Designing a small helical binder for a VCBS repeat-containing protein

How does a helical protein grip a surface of short strands and glycine-rich loops, where aromatic rings lie among charges and exposed backbone? It must cover the greasy parts without leaving polar groups stranded away from water. Our target is a VCBS repeat-containing protein from a Verrucomicrobiota bacterium. Every structure and ranking here comes from computation, with no affinity measured.

Target sequence: MKVLPAFFLQALACLTVHAGEEPPAWSVKVFNERLGTRYELVKKTQPSFCIGDFNGDGTSDVALLIKEKATTKVGIAIIEGGERNIKIVGAGKSFGNGGDDFSWMDVWSIRHAGKVDRLYVAKSEAASAVIYWDGSRYKWQQEGD

Starting binder: NPNMKYVKKLAKEKFIQKLMKDPDRKLTPKERKRVKKIAIRLSKAIRKIKNYPKWDKKVIEILVIGRRILKVLIYLLQ

Predicted complex (target, then binder):
């Protein structure tokens, strides 16, 4: 049987894309070292993490779904791949209309904006916003008006 | 908060409850005019509620209700 290699390779690539539910190991190490005392990783939604270039520096960054242990408040930790800077939104740290507890969030995903990525966050069919880098800091842009 | 009160009141109205249960209802001309007026006011209320400084549990609950109603009203007008 002379199977087309491209079809087999495409099927294998699709399986590998759907296989893991774990964040990159380097991002978990940073989380454990710098955030693990105050926060825990959570799997509230699918996905429980997002990978992209959120600060536009050309390196891969990781956004992790987190919960503040003391308050049980939900948020996102953005761990930048370059200098390992960390931004926390929610989880006890107020950010835009999202407030300090993102427990309302049932959907989040990557929004591609050219070579930089933005984080879409929402309560399905109710409210949504985008977390984006303005060149120097993360900002909140409410959607739908 | 007048906009949150409006959405709560709207959700309790018999007319709105009937429309929510029958989203394929053919509107009379009088009903269509009424639905258009409500959809405009509701859309404005939702916009103002979304601008609340924090999306706490109560704000989100009201937005879910308001958006669900508005979706049905827009569908009925098509």
């Amino acid at each position: 049987m002379k199977v087309l290699p491209a079809f087999f390779l495409q099927a294998l690539a699709c399986l590998t894309v759907h296989a893991g539910e774990e964040p990159p190991a380097w991002s978990v190490k940073v989380f454990n070292e710098r955030l693990g005392t105050r926060y825990e990783l959570v799997k509230k939604t699918q996905p429980s993490f997002c990978i992209g270039d959120f600060n536009g520096d050309g390196t891969s960054d990781v956004a992790l779904l987190i919960k503040e242990k003391a308050t049980t408040k939900v948020g996102i930790a953005i761990i930048e791949g370059g200098e390992r800077n960390i931004k926390i939104v929610g989880a006890g740290k107020s950010f835009g209309n999202g407030g300090d507890d993102f427990s309302w969030m049932d959907v989040w995903s990557i929004r591609h904006a050219g070579k930089v990525d933005r984080l879409y966050v929402a309560k399905s069919e109710a409210a949504s916003a985008v977390i984006y880098w303005d060149g120097s800091r993360y900002k909140w842009q409410q959607e739908g008006d | 908060n007048p906009n949150m009160k409006y959405v709560k009141k709207l959700a309790k109205e018999k007319f709105i409850q009937k429309l929510m249960k029958d989203p394929d209802r053919k509107l009379t001309p009088k009903e269509r005019k009424r639905v258009k007026k409500i959809a405009i006011r509701l859309s404005k209320a939702i916009r103002k509620i979304k601008n609340y400084p924090k999306w706490d549990k109560k704000v989100i609950e009201i937005l879910v209700i308001g958006r669900r109603i508005l979706k049905v009203l827009i569908y009925l007008l098509q």

Residues numbered 78 or below are the binder's, and every higher number we mention is the target's. Each design is compared with the parent, the best design up to that point, and its edits carry forward only if it becomes the new parent.

Problem. What does Y52A do in the loop between the binder's third and fourth helices?

Solution. It ranks higher and becomes the parent. Both tyrosine and alanine hydrogen-bond to N97 through their backbone, so the ring appears dispensable. The contacts do not explain the gain.

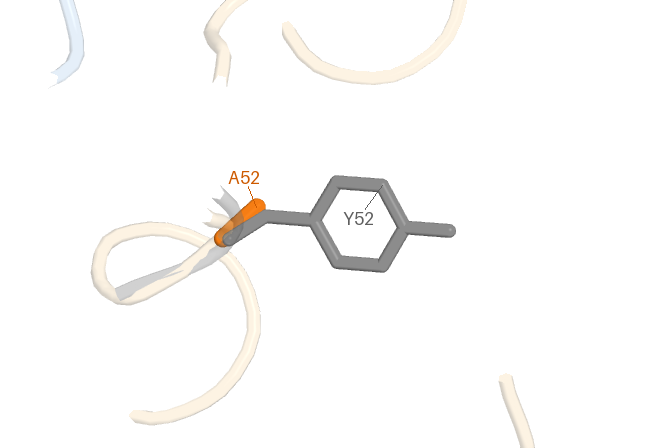
Y52A, with the old side chain gray and the new one orange; target residues, blue in the close-ups, are too distant to be drawn here. Throughout, dashed lines are the polar contacts of just the one model drawn; the text goes by what most predictions agree on, which may be fewer bonds.

Problem. And P53Q, next door?

Solution. This design scores below the parent. Proline only grazes G96 and N97. Glutamine makes a backbone hydrogen bond to N97 and K54 gains one to G96, but A52 loses its own. Proline's rigidity may help shape the loop.

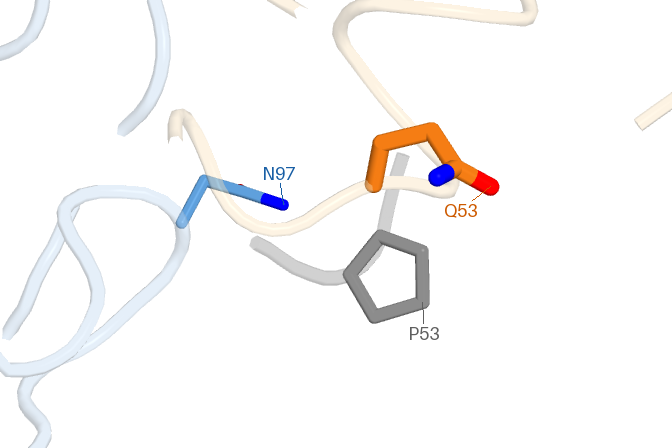
P53Q beside target N97.

Problem. What if helix 4 takes on charges through I60K and L63D?

Solution. The design ranks far lower, and no reliable complex is predicted. In the parent, I60 rests against W104 and K123, while L63 brushes A126 and A127. Burying charges there is probably costly, but this pair cannot apportion the blame.

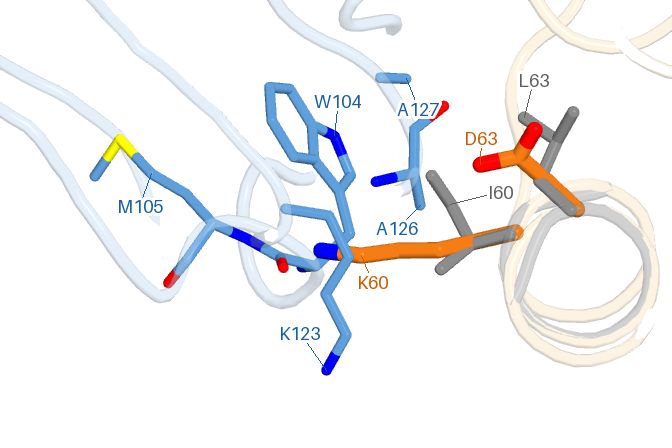
I60K and L63D laid onto the parent's pose, near target W104, M105, K123, A126 and A127.

Problem. Can leucine replace the loop's tryptophan, as in W55L?

Solution. It scores far below the parent, with no dependable placement. W55 makes a backbone-to-backbone hydrogen bond with N97 and nestles among N97, W104, A127, S128, A129, W140 and Q142. Leucine is greasy too, but presumably too small to span this pocket.

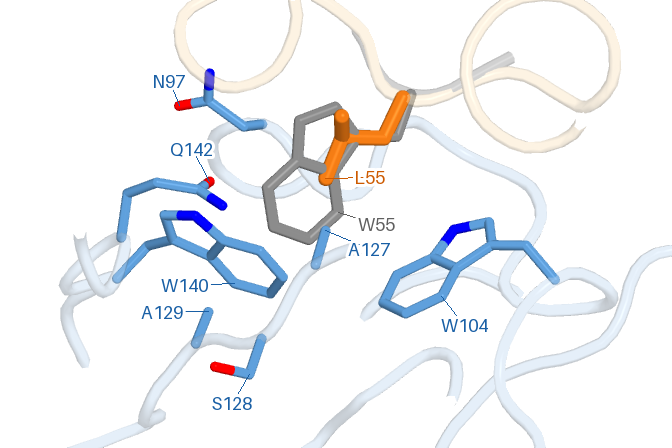
W55L among target N97, W104, A127, S128, A129, W140 and Q142.

Problem. What comes of N51Q in helix 3 together with I60M?

Solution. The ranking is essentially unchanged, and the parent stays. Methionine keeps isoleucine's partners and reaches A127, and K54 gains a salt bridge to D100. However, Q51 gives up asparagine's hydrogen bond to Q142, and K50 loses its salt bridge to D145. Gains and losses may cancel.

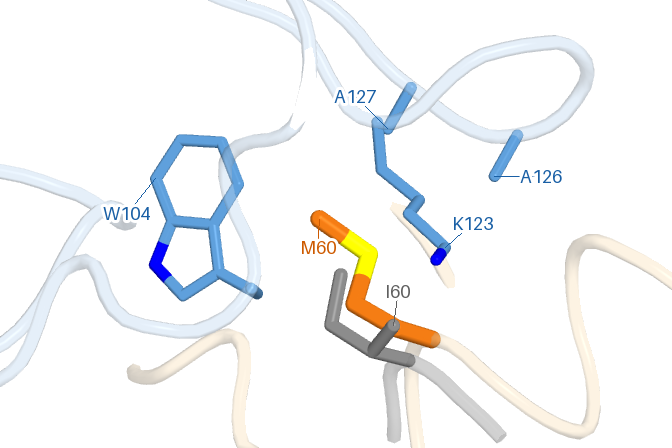
I60M near target W104, K123, A126 and A127.

Problem. Suppose we shorten side chains with K50N and I60A?

Solution. The result ranks lower. N50 adds a backbone hydrogen bond to N97 but forfeits the D145 salt bridge. A60 touches K123 without reaching W104, and R67 and K71 let go of E125. Either edit could be responsible.

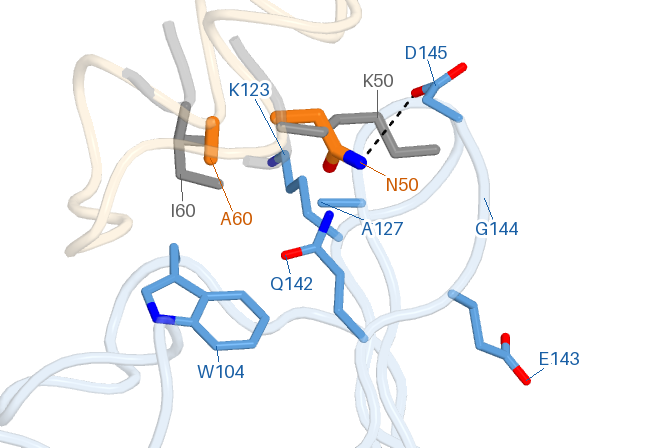
K50N and I60A with target W104, K123, A127, Q142, E143, G144 and D145.

Problem. How do V64N and K71R fare, farther along helix 4?

Solution. Together they score below the parent. Arginine preserves lysine's salt bridge to E125, while asparagine trades valine's contact with K123 for a hydrogen bond to the E125 backbone. The lost nonpolar contact is a plausible cause, though neither edit is isolated.

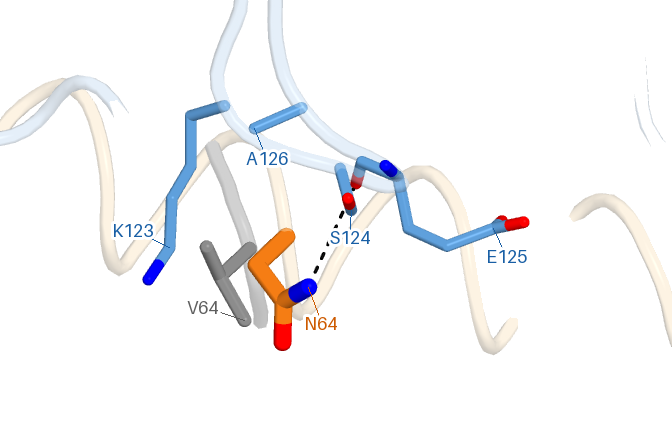
V64N beside target K123, S124, E125 and A126.

Problem. What about I60A paired with L63N?

Solution. This pair ranks lower. N63 settles against A126, but A60 again leaves W104, and R67 and K71 again release E125. Both alanine designs share these losses, suggesting that position 60 needs bulk.

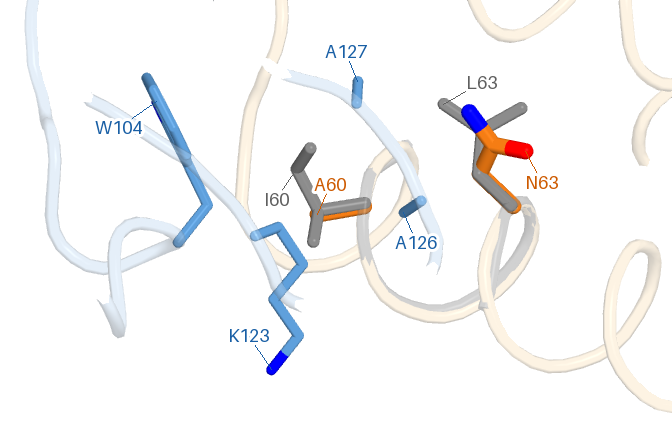
I60A and L63N near target W104, K123, A126 and A127, with the old binder laid onto the new pose.

Problem. What does I60K do alone?

Solution. It scores far below the parent, and the predicted pose is unreliable. This edit is therefore enough to reproduce the earlier collapse. Lysine probably puts a buried positive charge against W104 and beside the positive K123, where isoleucine offers only hydrocarbon.

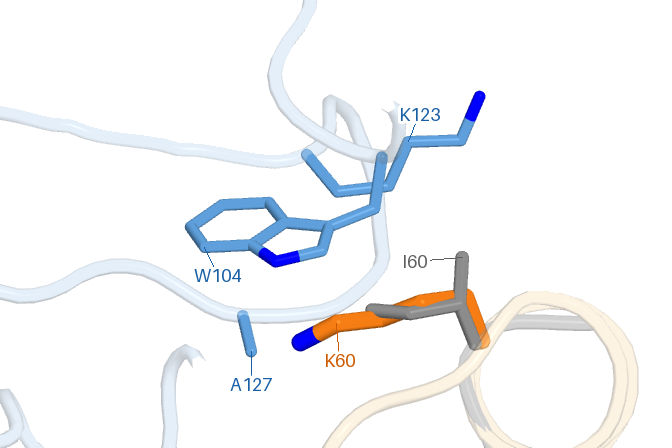
I60K near target W104, K123 and A127.

Problem. What follows from P29K and K50Q, both in helix 3?

Solution. The design ties with the parent and is set aside. Position 29 has no lasting target contact either way. Q50 keeps the backbone hydrogen bond to Q142 and swaps the D145 salt bridge for a hydrogen bond to the A126 backbone, so that bridge seems replaceable.

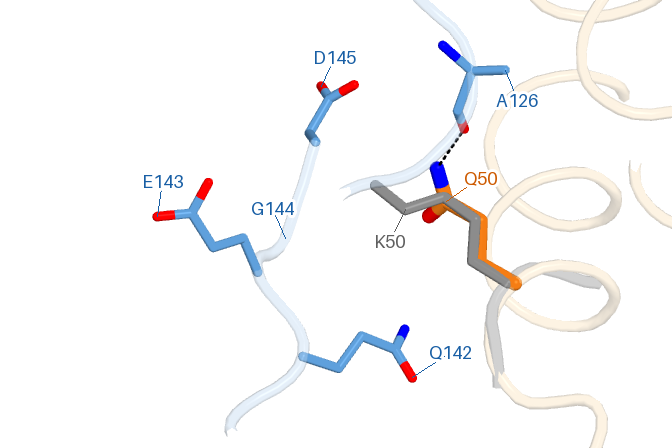
K50Q with target A126, Q142, E143, G144 and D145.

Problem. And K50N combined with P53Q?

Solution. The combination ranks lower. Both new residues make backbone hydrogen bonds to N97, but the D145 salt bridge goes and W55 loses touch with A129. Since P53Q ranks lower alone, we cannot single out K50N.

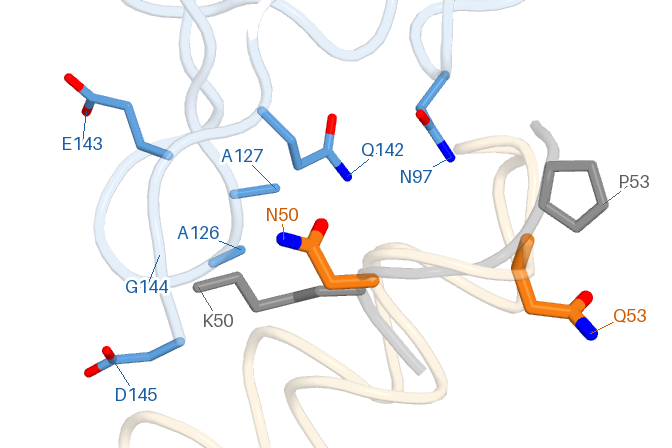
K50N and P53Q with target N97, A126, A127, Q142, E143, G144 and D145.

Problem. Does A52L change matters in the loop?

Solution. It scores level with the parent, so alanine stays. The backbone hydrogen bond to N97 persists. With leucine tolerated, the earlier gain from removing tyrosine is unlikely to reflect a simple preference for the smallest side chain.

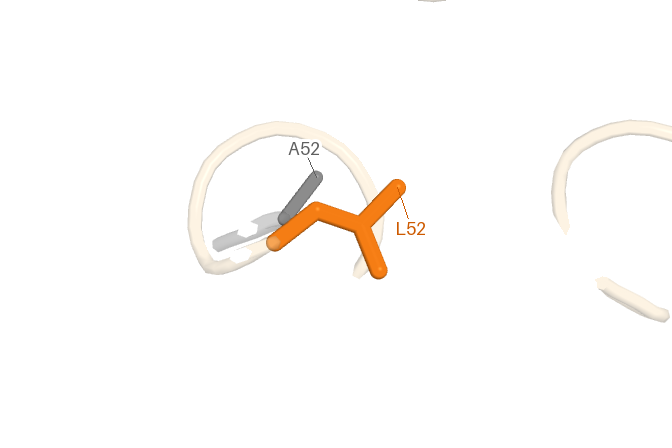
A52L, with no target residue near enough to draw.

Problem. What happens when V64F puts a ring on helix 4?

Solution. The design scores below the parent. Phenylalanine lies against E125 instead of K123, and R67 loses its E125 contact. As with asparagine, the K123 contact disappears, so a compact nonpolar group seems the better fit.

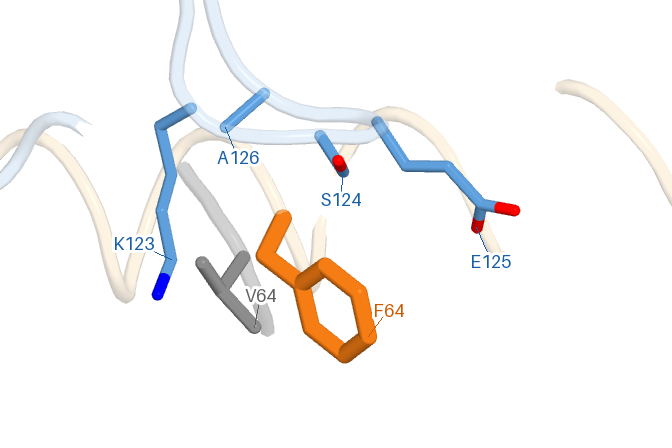
V64F beside target K123, S124, E125 and A126.

Problem. How does I60M fare alongside R67K?

Solution. It ranks higher, giving us a new parent. M60 adds A127 to its contacts with W104 and K123. Where arginine meets E125 and D145, lysine leans on A126 and hydrogen-bonds to its backbone. K50 reaches A127, W55 reaches G98, and K54 pairs with D100, although K71 loses its E125 salt bridge. The fit around A126 and A127 may be snugger, but neither edit is tested alone.

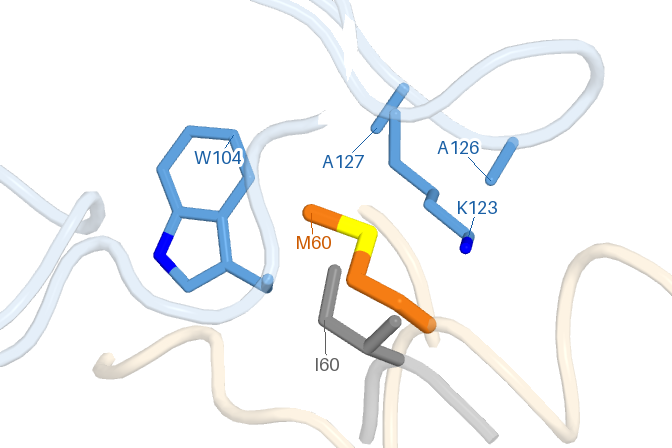
I60M with target W104, K123, A126 and A127.

Problem. What does L19I do in helix 2?

Solution. The ranking holds steady, and the edit is not kept. Neither of these similar side chains makes a sustained contact with the target.

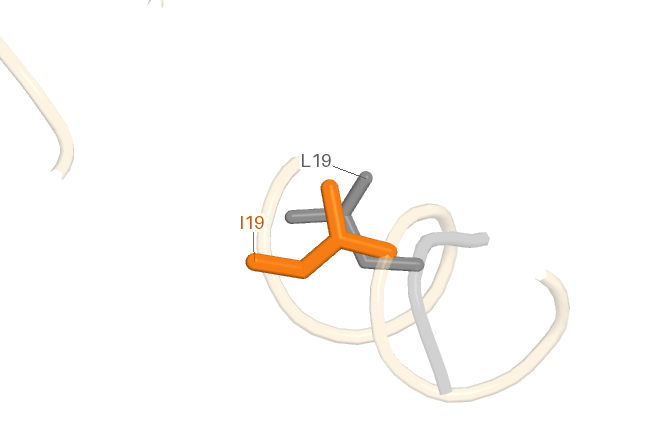
L19I, with no target residue within drawing range.

Problem. What about D56N in the loop, with L76N near the end of helix 4?

Solution. This design scores above the parent and replaces it. Position 56 only skims W104 before and after, and position 76 has no regular target partner. Removing a negative charge near an acidic surface could help, but the contacts offer no explanation, and the credit cannot be divided.

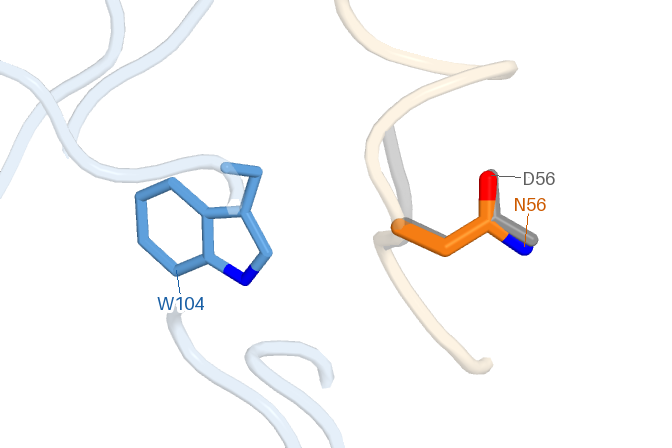
D56N beside target W104.

Problem. What do K57D and I62T do in helix 4?

Solution. They leave the ranking about even, and the parent stands. K57 lies along S103 and W104, whereas aspartate hydrogen-bonds to S103 and the W104 backbone, perhaps a fair exchange. Position 62 has no consistent target contact in either form.

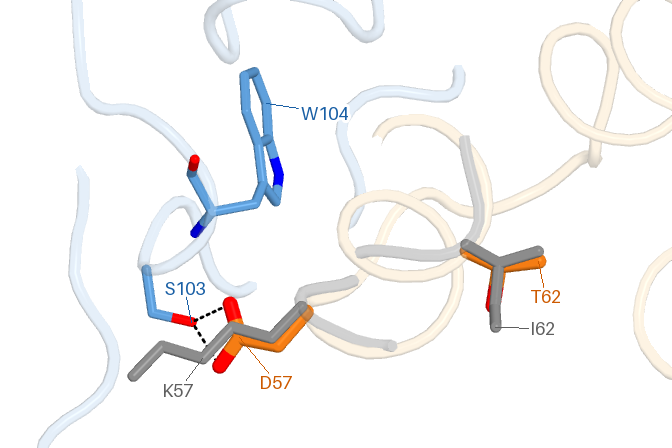
K57D and I62T, with target S103 and W104.

Problem. What happens when W55L comes with N56R?

Solution. The design ranks far lower. Leucine holds on to N97, backbone hydrogen bond included, but misses the rest of the pocket, and N51 loses its bond to Q142. R56, like asparagine, merely brushes W104. Given the earlier W55L result, the missing tryptophan is the likely cause.

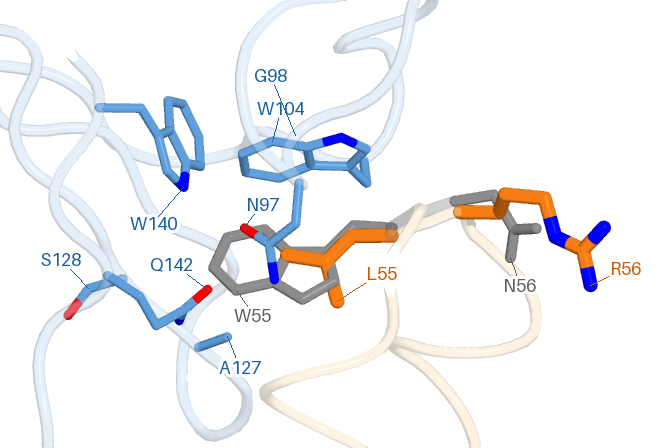
W55L and N56R with target N97, G98, W104, A127, S128, W140 and Q142.

The best design overall carries Y52A, D56N, I60M, R67K and L76N. It ranks far above the start, and its interface is predicted with confidence.

Final binder: NPNMKYVKKLAKEKFIQKLMKDPDRKLTPKERKRVKKIAIRLSKAIRKIKNAPKWNKKVMEILVIGKRILKVLIYNLQ

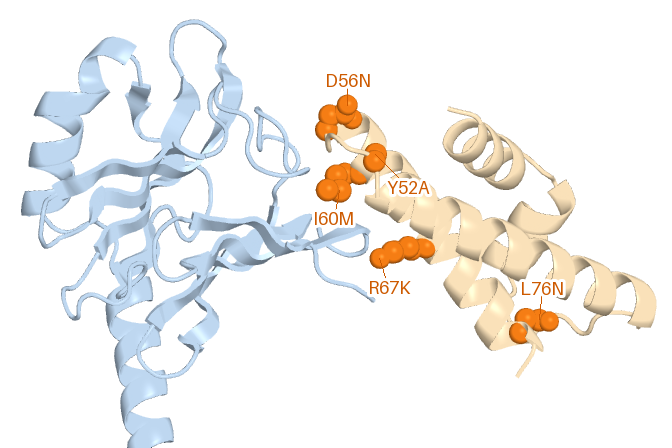
The final complex, with the target pale blue, the binder pale orange and the side chains changed from the start as orange spheres.

What does this target want? The predictions favor tryptophan at binder position 55, filling the pocket lined by W104, W140 and A127 to A129. They favor a sizeable nonpolar residue, methionine or isoleucine, at 60 against W104 and K123, and compact valine at 64. The loop does well with proline at 53 and alanine or leucine at 52, while its backbone bonds to N97.

Around that core, the final model has N51 hydrogen-bonding to Q142, K50 and K67 pairing with D145, K54 with D100, and R68 with E125. Polar alternatives appear tolerated at 50 and 57. Above all, the predictions argue against leucine at 55 and lysine at 60. They also disfavor glutamine at 53, phenylalanine at 64 and, less certainly, alanine at 60 and asparagine at 64.